The target was a helix-turn-helix transcriptional regulator from Actinomycetes, possibly a single domain of the protein.

Target sequence: MPVSPDLSAPTVDLHTAADVLGIGRSTAYKLASAGDFPAKVIRAGRRYRVVSADLRRLISVDDAA

The binder was an antibody Fv, starting from these sequences: VH: QVQLVQSGAEVKKPGSSVKVSCKASGGTFGEDAVSWVRQAPGQGLEWMGWIIASFDKINYAQKFQGRVIITADESSNTAYMELNSLKSEDTAVYYCAKDGELRDPYNPDDITYAMAIWGQGTMVTVSS VL: DIVLTQTPLSLPVSLGDQASISCRSSQSLLHSNGNTYLHWYLQKPGQSPKLLIYKVSNRASGVPDRFSGSGSGTDFTLKISRVEAEDLGVYFCSQDLNPNAPTFGAGTKLELK

In silico complex, binder last:
């Protein structure tokens, strides 16, 4: 049975965050690298990771609708 | 763990092109960058570019811009580097290197990525 | 591009010696996020480079504790407390402060006297 993404870790990879927010992968990378991603992003080498608490906050606002 | 296996040695004439392959086994590239790094005989390491296949993002070193083409095929877990207009000074071992995840054992939430996984190298010899 | 200058280029040692290798960067490798993006690789004869130290002082998995890294800003040092035969080879420092433009130092060859 498919489950919601696990956001309990402090950060998640950019693919996961993009999927959760409904953002295309190319757009997600562009936003993350420019500092414009909707949730807080941490640079980890050549990868960007998304702060889970920030992502959960955004999902919670969406669910309120 | 992921291993990178590169195509075999090549002997080329000046003005020709070479395409080196780098296949991941025991896993996929995921979101990781795959870099190409070369080493002329007795010399140091020179970064040529990287690709993040899952994001269609490619960056080239300025020195190689216009001569190098880096591609990847996610379905075959293979990255490629093509170097055009070969010169004798392009004689080198060409490595692919994938970023690997690095975690502090005392602080496992502190995650970084660096070129931790290297292919065995491909010797390319350019001679008239 | 950020230039990394290693000294010495050749370091002859006896087994059991302490060895010290310097890497100097043309600009600070400290990022606004608090990380310093300086790494060390060892290339043993006939082998691919192997990541040794990342972010100045963190040992990669399986790297013995006789290897230590230190430094900040533009000046960095790799130390080997007691050189063993398996430590011989070429040591490279590397930076990726800008992930789109990584560079390497020229290398330091650790070799027997």
């Amino acid at each position: 049975m498919p489950v919601s993404p696990d956001l309990s870790a402090p950060t998640v990879d950019l693919h996961t965050a993009a999927d959760v927010l409904g953002i295309g992968r190319s757009t997600a990378y562009k936003l993350a690298s420019a500092g414009d991603f909707p949730a807080k992003v941490i640079r980890a080498g050549r990868r960007y990771r998304v702060v889970s608490a920030d992502l959960r906050r955004l999902i919670s606002v969406d669910d309120a609708a | 763990q992921v291993q990178l296996v590169q195509s075999g040695a090549e002997v080329k004439k000046p003005g020709s092109s070479v395409k080196v392959s780098c296949k991941a086994s025991g896993g996929t590239f995921g979101e990781d960058a795959v870099s190409w790094v070369r080493q002329a005989p007795g010399q140091g390491l020179e970064w040529m570019g990287w690709i993040i296949a899952s994001f269609d993002k490619i960056n080239y070193a300025q020195k190689f811009q216009g001569r190098v083409i880096i591609t990847a095929d996610e379905s075959s877990n293979t990255a490629y580097m093509e170097l055009n207009s070969l010169k004798s000074e392009d004689t080198a071992v060409y490595y692919c290197a994938k970023d690997g995840e690095l975690r502090d054992p005392y602080n496992p939430d502190d995650i970084t990525y660096a070129m931790a996984i290297w292919g065995q190298g491909t010797m390319v010899t350019v001679s008239s | 591009d950020i230039v990394l200058t290693q000294t010495p280029l050749s370091l002859p040692v006896s087994l059991g010696d302490q060895a010290s290798i310097s890497c100097r960067s043309s600009q600070s490798l400290l990022h606004s996020n608090g990380n310093t993006y300086l790494h060390w690789y060892l290339q043993k004869p006939g082998q691919s480079p192997k990541l040794l130290i990342y972010k100045v002082s963190n040992r990669a998995s399986g790297v013995p504790d006789r290897f230590s890294g230190s430094g900040s800003g533009t000046d960095f040092t790799l130390k080997i407390s007691r050189v063993e035969a398996e430590d011989l080879g070429v040591y490279f420092c590397s930076q990726d402060l800008n992930p789109n433009a990584p560079t390497f130092g020229a290398g330091t060859k650790l070799e027997l006297k």

The site had a helical face bearing Leu14, His15, Arg25 and Tyr29, a loop carrying Pro10 and Asp13, and a basic hairpin presenting Arg43, Arg46, Arg47 and Arg49. Target residues appear without a prefix, while H: and L: mark the binder's heavy and light chains, each numbered sequentially. All structures and effects described here came from computational prediction, and none was measured. Each variant was made from the best design so far, called the parent.

## H:D32S and H:Y113L

The swaps H:D32S and H:Y113L together underperformed the starting design in silico. H:Asp32 had formed a salt bridge with Arg47, while H:Tyr113 lay against Ala44 and Arg47 and hydrogen-bonded to Arg49. The variant could not be placed reliably on the target, but losing either the charge or the phenolic ring could have been responsible.

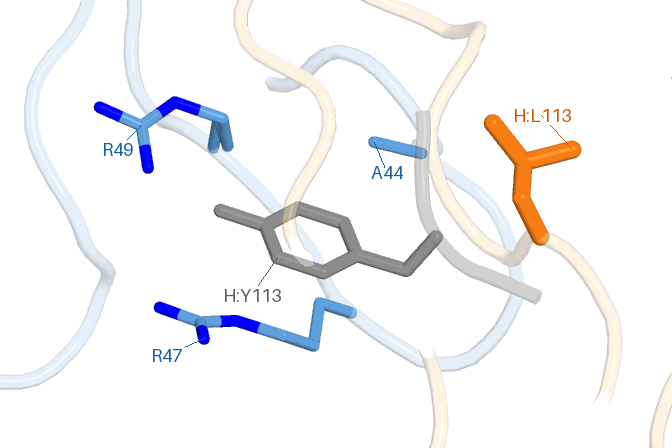
H:Y113L is overlaid on the parent's pose, with the old side chain gray, the new one orange, and target residues Ala44, Arg47 and Arg49 blue. Each close-up shows one of several predicted models, with close polar atoms joined by dashes; only those that persist from model to model count as bonds in the text.

## H:I52V and H:D109Q

Combining H:I52V with H:D109Q also gave a variant that underperformed. In the parent, H:Ile52 rested on Tyr29 and H:Asp109 on Pro10. The shorter valine may have reached the tyrosine less well, although no dependable complex emerged to show this.

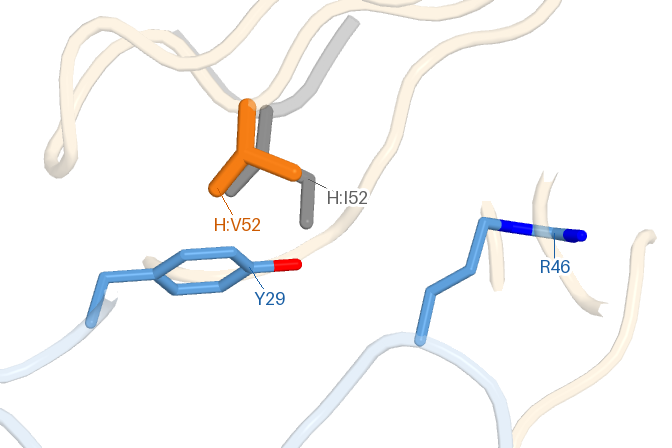
H:I52V is shown beside Tyr29 and Arg46.

## H:I111T and H:Y113F

With H:I111T and H:Y113F, the design underperformed in silico. Both original residues had engaged Arg49, the isoleucine through packing and the tyrosine through a hydrogen bond. The new arrangement was uncertain, but a smaller side chain and a missing ring hydroxyl plausibly left that arginine less supported.

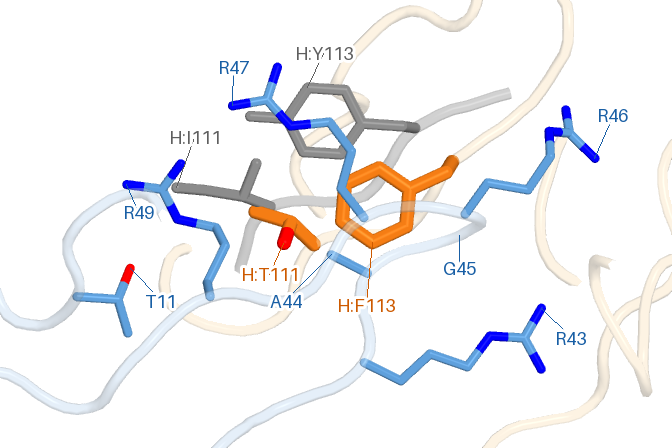
H:Y113F and H:I111T are superimposed on the parent's pose near Ala44, Arg47 and Arg49.

## H:D99T and L:L97P

The parent outperformed a variant carrying H:D99T and L:L97P. H:Asp99 had paired with the charge of Arg46, and the backbone of L:Leu97 had hydrogen-bonded to Arg43. Threonine is neutral and proline restricts backbone geometry, so either could have interfered; the new contacts remained unresolved.

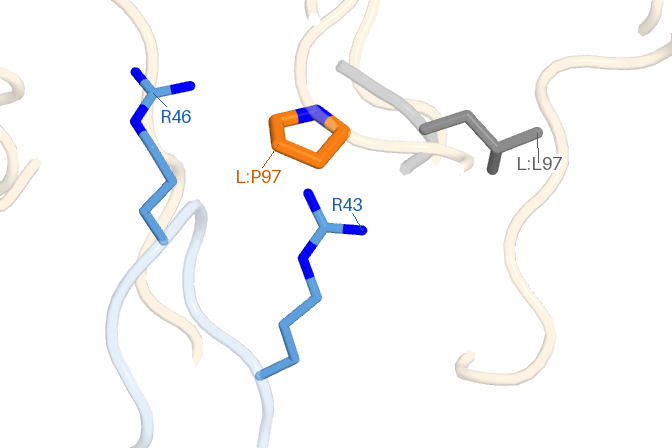
L:L97P is laid onto the parent's pose beside Arg43 and Arg46.

## H:D32N

On its own, H:D32N underperformed in silico. Asparagine kept roughly the shape of aspartate but lacked the charge for a salt bridge to Arg47. Although the variant had no reliable placement, this isolated swap suggested that the charge itself mattered.

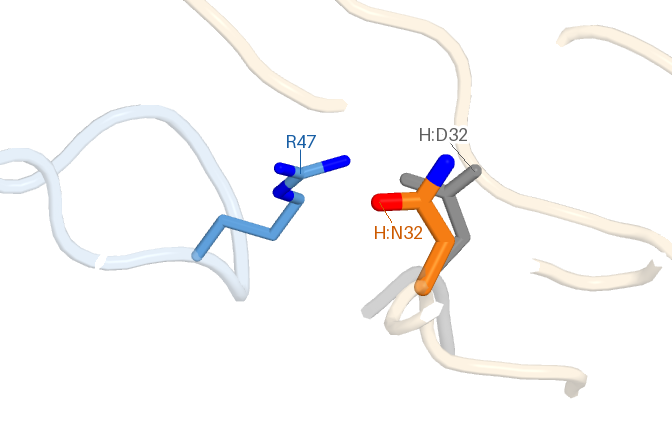
H:D32N is drawn in the parent's pose next to Arg47.

## H:D109W and L:P102L

The pair H:D109W and L:P102L outperformed the starting design and became the parent. Where H:Asp109 had met Pro10, H:Trp109 covered Ala9 as well, its broad indole a reasonable match for these nonpolar loop residues. L:Leu102 only grazed Arg46, as the proline had. The contacts pointed toward the tryptophan, but neither swap was tested alone.

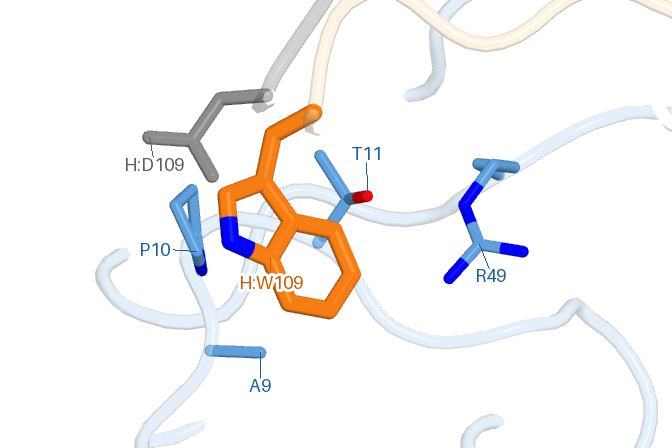
H:D109W appears with Ala9, Pro10, Thr11 and Arg49.

## H:E31W and H:I111W

Introducing H:E31W and H:I111W made the design underperform by a wide margin. H:Glu31, despite lying near the similarly charged Asp13, had contacted His15 and formed a salt bridge with Arg47, and H:Ile111 had leaned on Arg49. Lost charge pairing or crowding by the indoles might explain the result, though no trustworthy structure was obtained.

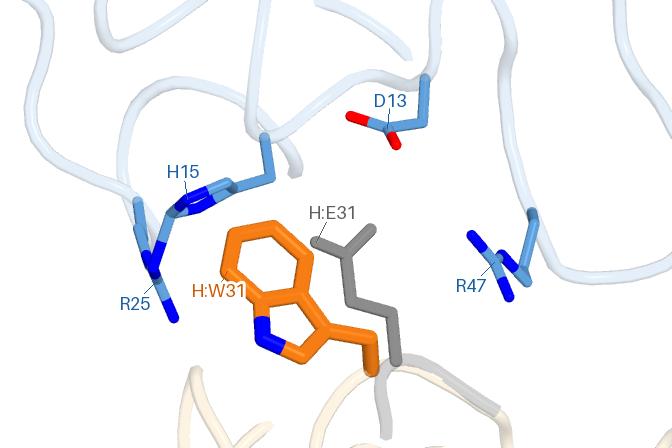
H:E31W is overlaid on the parent's pose among Asp13, His15, Arg25 and Arg47.

## H:I52K

The single swap H:I52K outperformed the parent in silico and was carried forward. Lysine preserved the packing against Tyr29 and added hydrogen bonds to that residue and to the Arg46 backbone. Its hydrocarbon stem apparently did the isoleucine's work while its amine reached polar partners. Elsewhere, H:Glu31 gained contact with Leu14, and Arg46 exchanged packing with H:Ala33 and H:Trp50 for a hydrogen bond with H:Ser35.

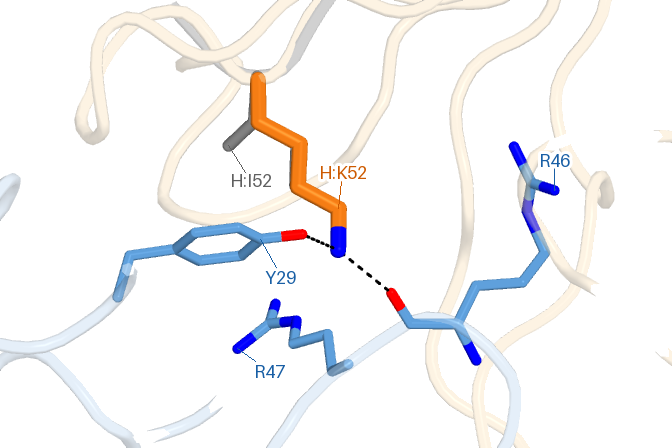
H:I52K is shown with Tyr29, Arg46 and Arg47.

## H:F55D

The H:F55D variant underperformed severely. H:Phe55 had nestled among Leu14, His15, Arg25 and Tyr29, with its backbone hydrogen-bonded to Ser26. With aspartate, the complex could not be modelled with confidence. A small charged group was probably a poor substitute for the ring's packing surface, even with an arginine nearby.

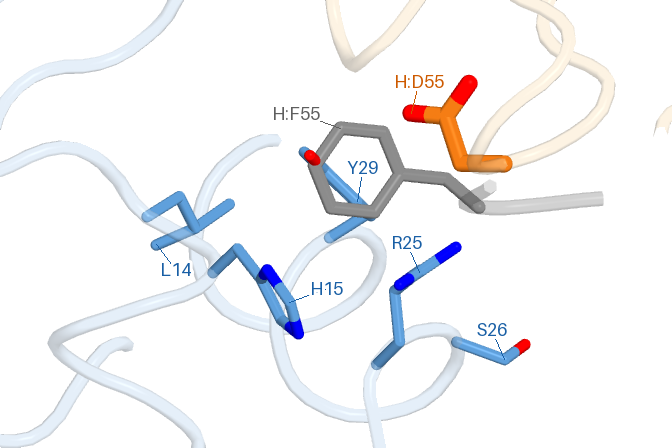
H:F55D is seen against Leu14, His15, Arg25, Ser26 and Tyr29.

## H:D56G and H:W109G

Together, H:D56G and H:W109G underperformed in silico. H:Asp56 had hydrogen-bonded to Ser26 and H:Trp109 had covered Ala9 and Pro10, whereas neither glycine held a persistent contact. H:Phe55 also lost its bond to Ser26, and H:Ile111 its packing with Arg49. Added flexibility may have loosened both loops beyond the swapped positions.

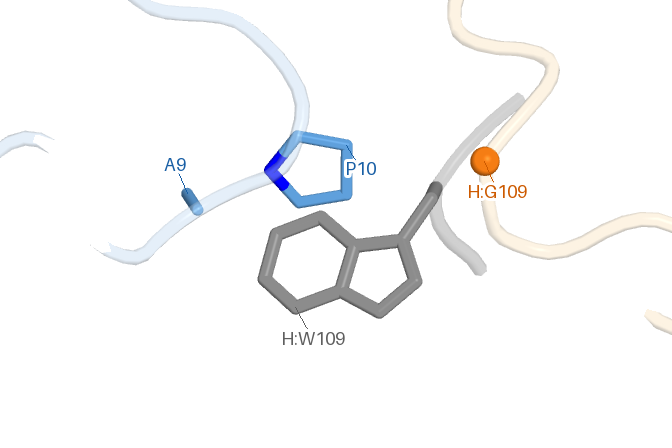
H:W109G is pictured beside Ala9 and Pro10.

## H:G30D and L:P99L

A variant with H:G30D and L:P99L outperformed the parent and replaced it. H:Gly30 had merely brushed His15, but the aspartate formed a salt bridge with Arg47, albeit close to the negative Asp13. L:Leu99 extended the proline's packing on Arg43 to include Arg46. In addition, H:Met115 met Arg46 and L:Asp96 gained a salt bridge to Arg43, while hydrogen bonds from H:Ser35, H:Lys52 and H:Phe55 to Arg46, Tyr29 and Ser26, respectively, disappeared. Fuller engagement of the hairpin seemingly outweighed those losses, with each swap's share unknown.

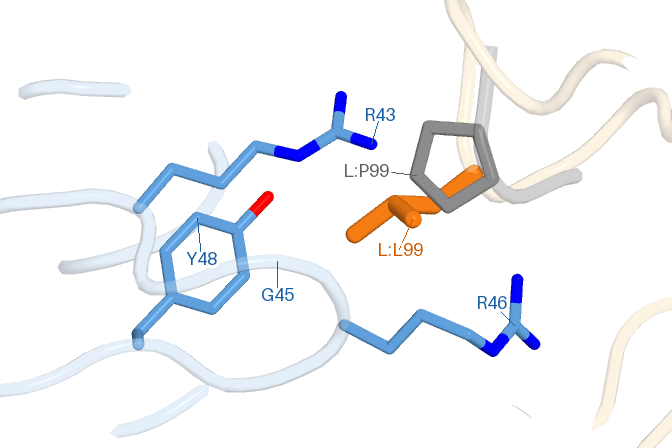
L:P99L appears alongside Arg43, Gly45, Arg46 and Tyr48.

## H:F55L and L:L97A

The combination of H:F55L and L:L97A greatly underperformed in silico. H:Leu55 still touched Arg25 and Tyr29 but no longer reached Leu14 or His15, while L:Ala97 kept the backbone hydrogen bond to Arg43. New contacts with Arg46 and Arg47 and fewer acids near Asp13 did not compensate. Reduced coverage of the helical face was the likelier cause, although the alanine could have contributed.

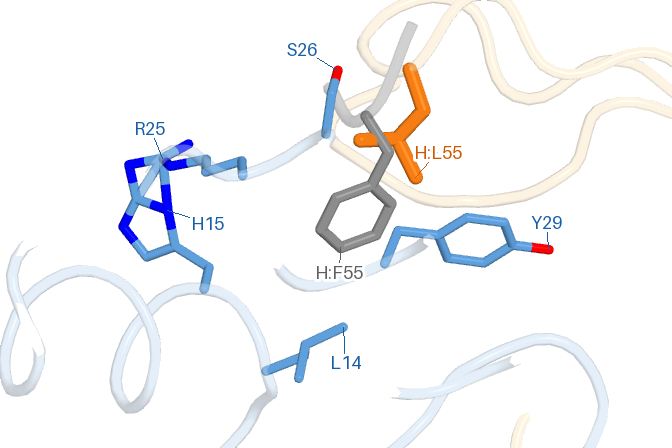
H:F55L is shown among Leu14, His15, Arg25, Ser26 and Tyr29.

## L:D96N

After the lone swap L:D96N, the design underperformed sharply. L:Asp96 had formed salt bridges with Arg43 and Arg46, besides a backbone hydrogen bond to Arg43. The variant's position on the target was uncertain, but a neutral amide presumably could not replace a carboxylate shared between positive charges.

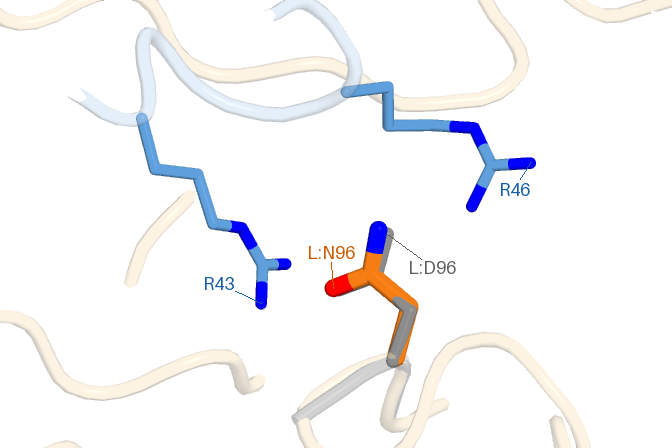
L:D96N is superimposed on the parent's pose with Arg43 and Arg46.

## L:L99M

L:L99M roughly matched the parent in silico, and leucine was retained. Methionine kept the contacts with Arg43 and Arg46 and also reached Tyr48. Meanwhile H:Lys52 regained its hydrogen bond to Tyr29, and H:Met115 lost contact with Arg46. The position appeared to accept either nonpolar side chain.

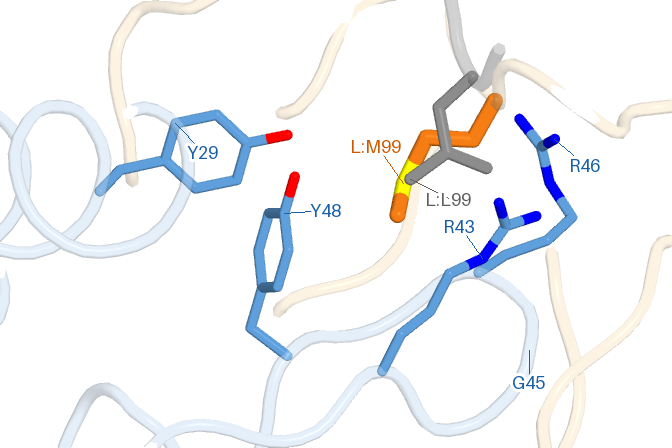
L:L99M is drawn with target residues including Arg43, Arg46 and Tyr48.

## H:S54N and L:L97D

The variant bearing H:S54N and L:L97D underperformed. H:Ser54 had hydrogen-bonded to His15, whereas the larger asparagine only skimmed His15 and Arg25. L:Asp97 kept the backbone bond to Arg43 without adding a salt bridge, and L:Asp96 lost its own bridge to that arginine. Either loss may have outweighed the new contacts that H:Ser35 and L:Tyr37 made with the hairpin.

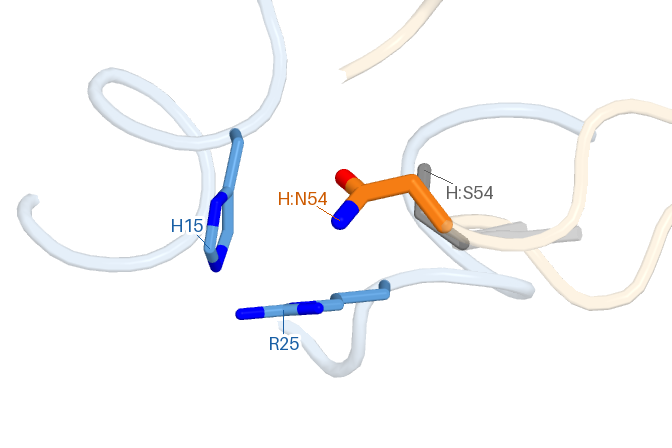
H:S54N is pictured near His15 and Arg25.

## The resulting design

The best design carried H:G30D, H:I52K, H:D109W, L:P99L and L:P102L. It far outperformed the starting design in silico, and its interface was predicted with confidence.

Final sequences: VH: QVQLVQSGAEVKKPGSSVKVSCKASGGTFDEDAVSWVRQAPGQGLEWMGWIKASFDKINYAQKFQGRVIITADESSNTAYMELNSLKSEDTAVYYCAKDGELRDPYNPWDITYAMAIWGQGTMVTVSS VL: DIVLTQTPLSLPVSLGDQASISCRSSQSLLHSNGNTYLHWYLQKPGQSPKLLIYKVSNRASGVPDRFSGSGSGTDFTLKISRVEAEDLGVYFCSQDLNLNALTFGAGTKLELK

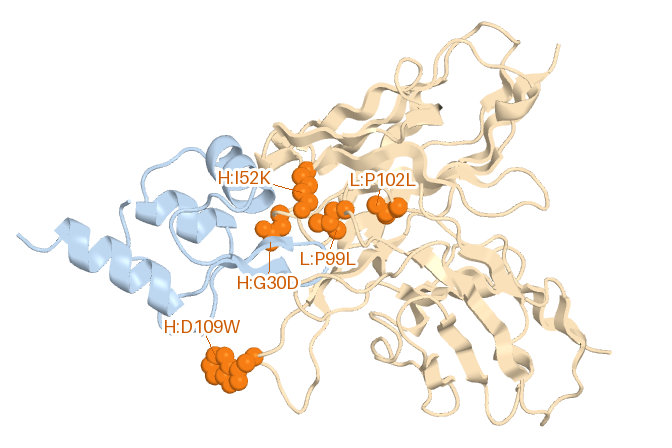
The final complex shows the target in pale blue and the binder in pale orange, with side chains changed from the start as orange spheres.

## What the target favored

The predictions favored carboxylates around the basic hairpin: H:Asp30 and H:Asp32 at Arg47, H:Asp99 at Arg46, and L:Asp96 at both Arg43 and Arg46. The evidence was clearest for H:Asp32 and L:Asp96, where even asparagine fell short. H:Tyr113 added packing and hydrogen bonds along the hairpin, and leucine or methionine served at L:99.

On the helical face, the models preferred an aromatic ring at H:55 and lysine at H:52, which combined packing with a polar tip. Paired swaps gave more tentative support to H:Glu31 and H:Ser54 beside His15, and to a broad side chain at H:109 over Ala9 and Pro10.

The changes to avoid, by these predictions, were neutralizing the acids that met arginines and replacing H:Phe55 with a smaller or charged residue. Variants that put tryptophans at H:31 and H:111, trimmed H:Tyr113, or reduced contacting side chains to glycine were also disfavored, though each involved more than one swap.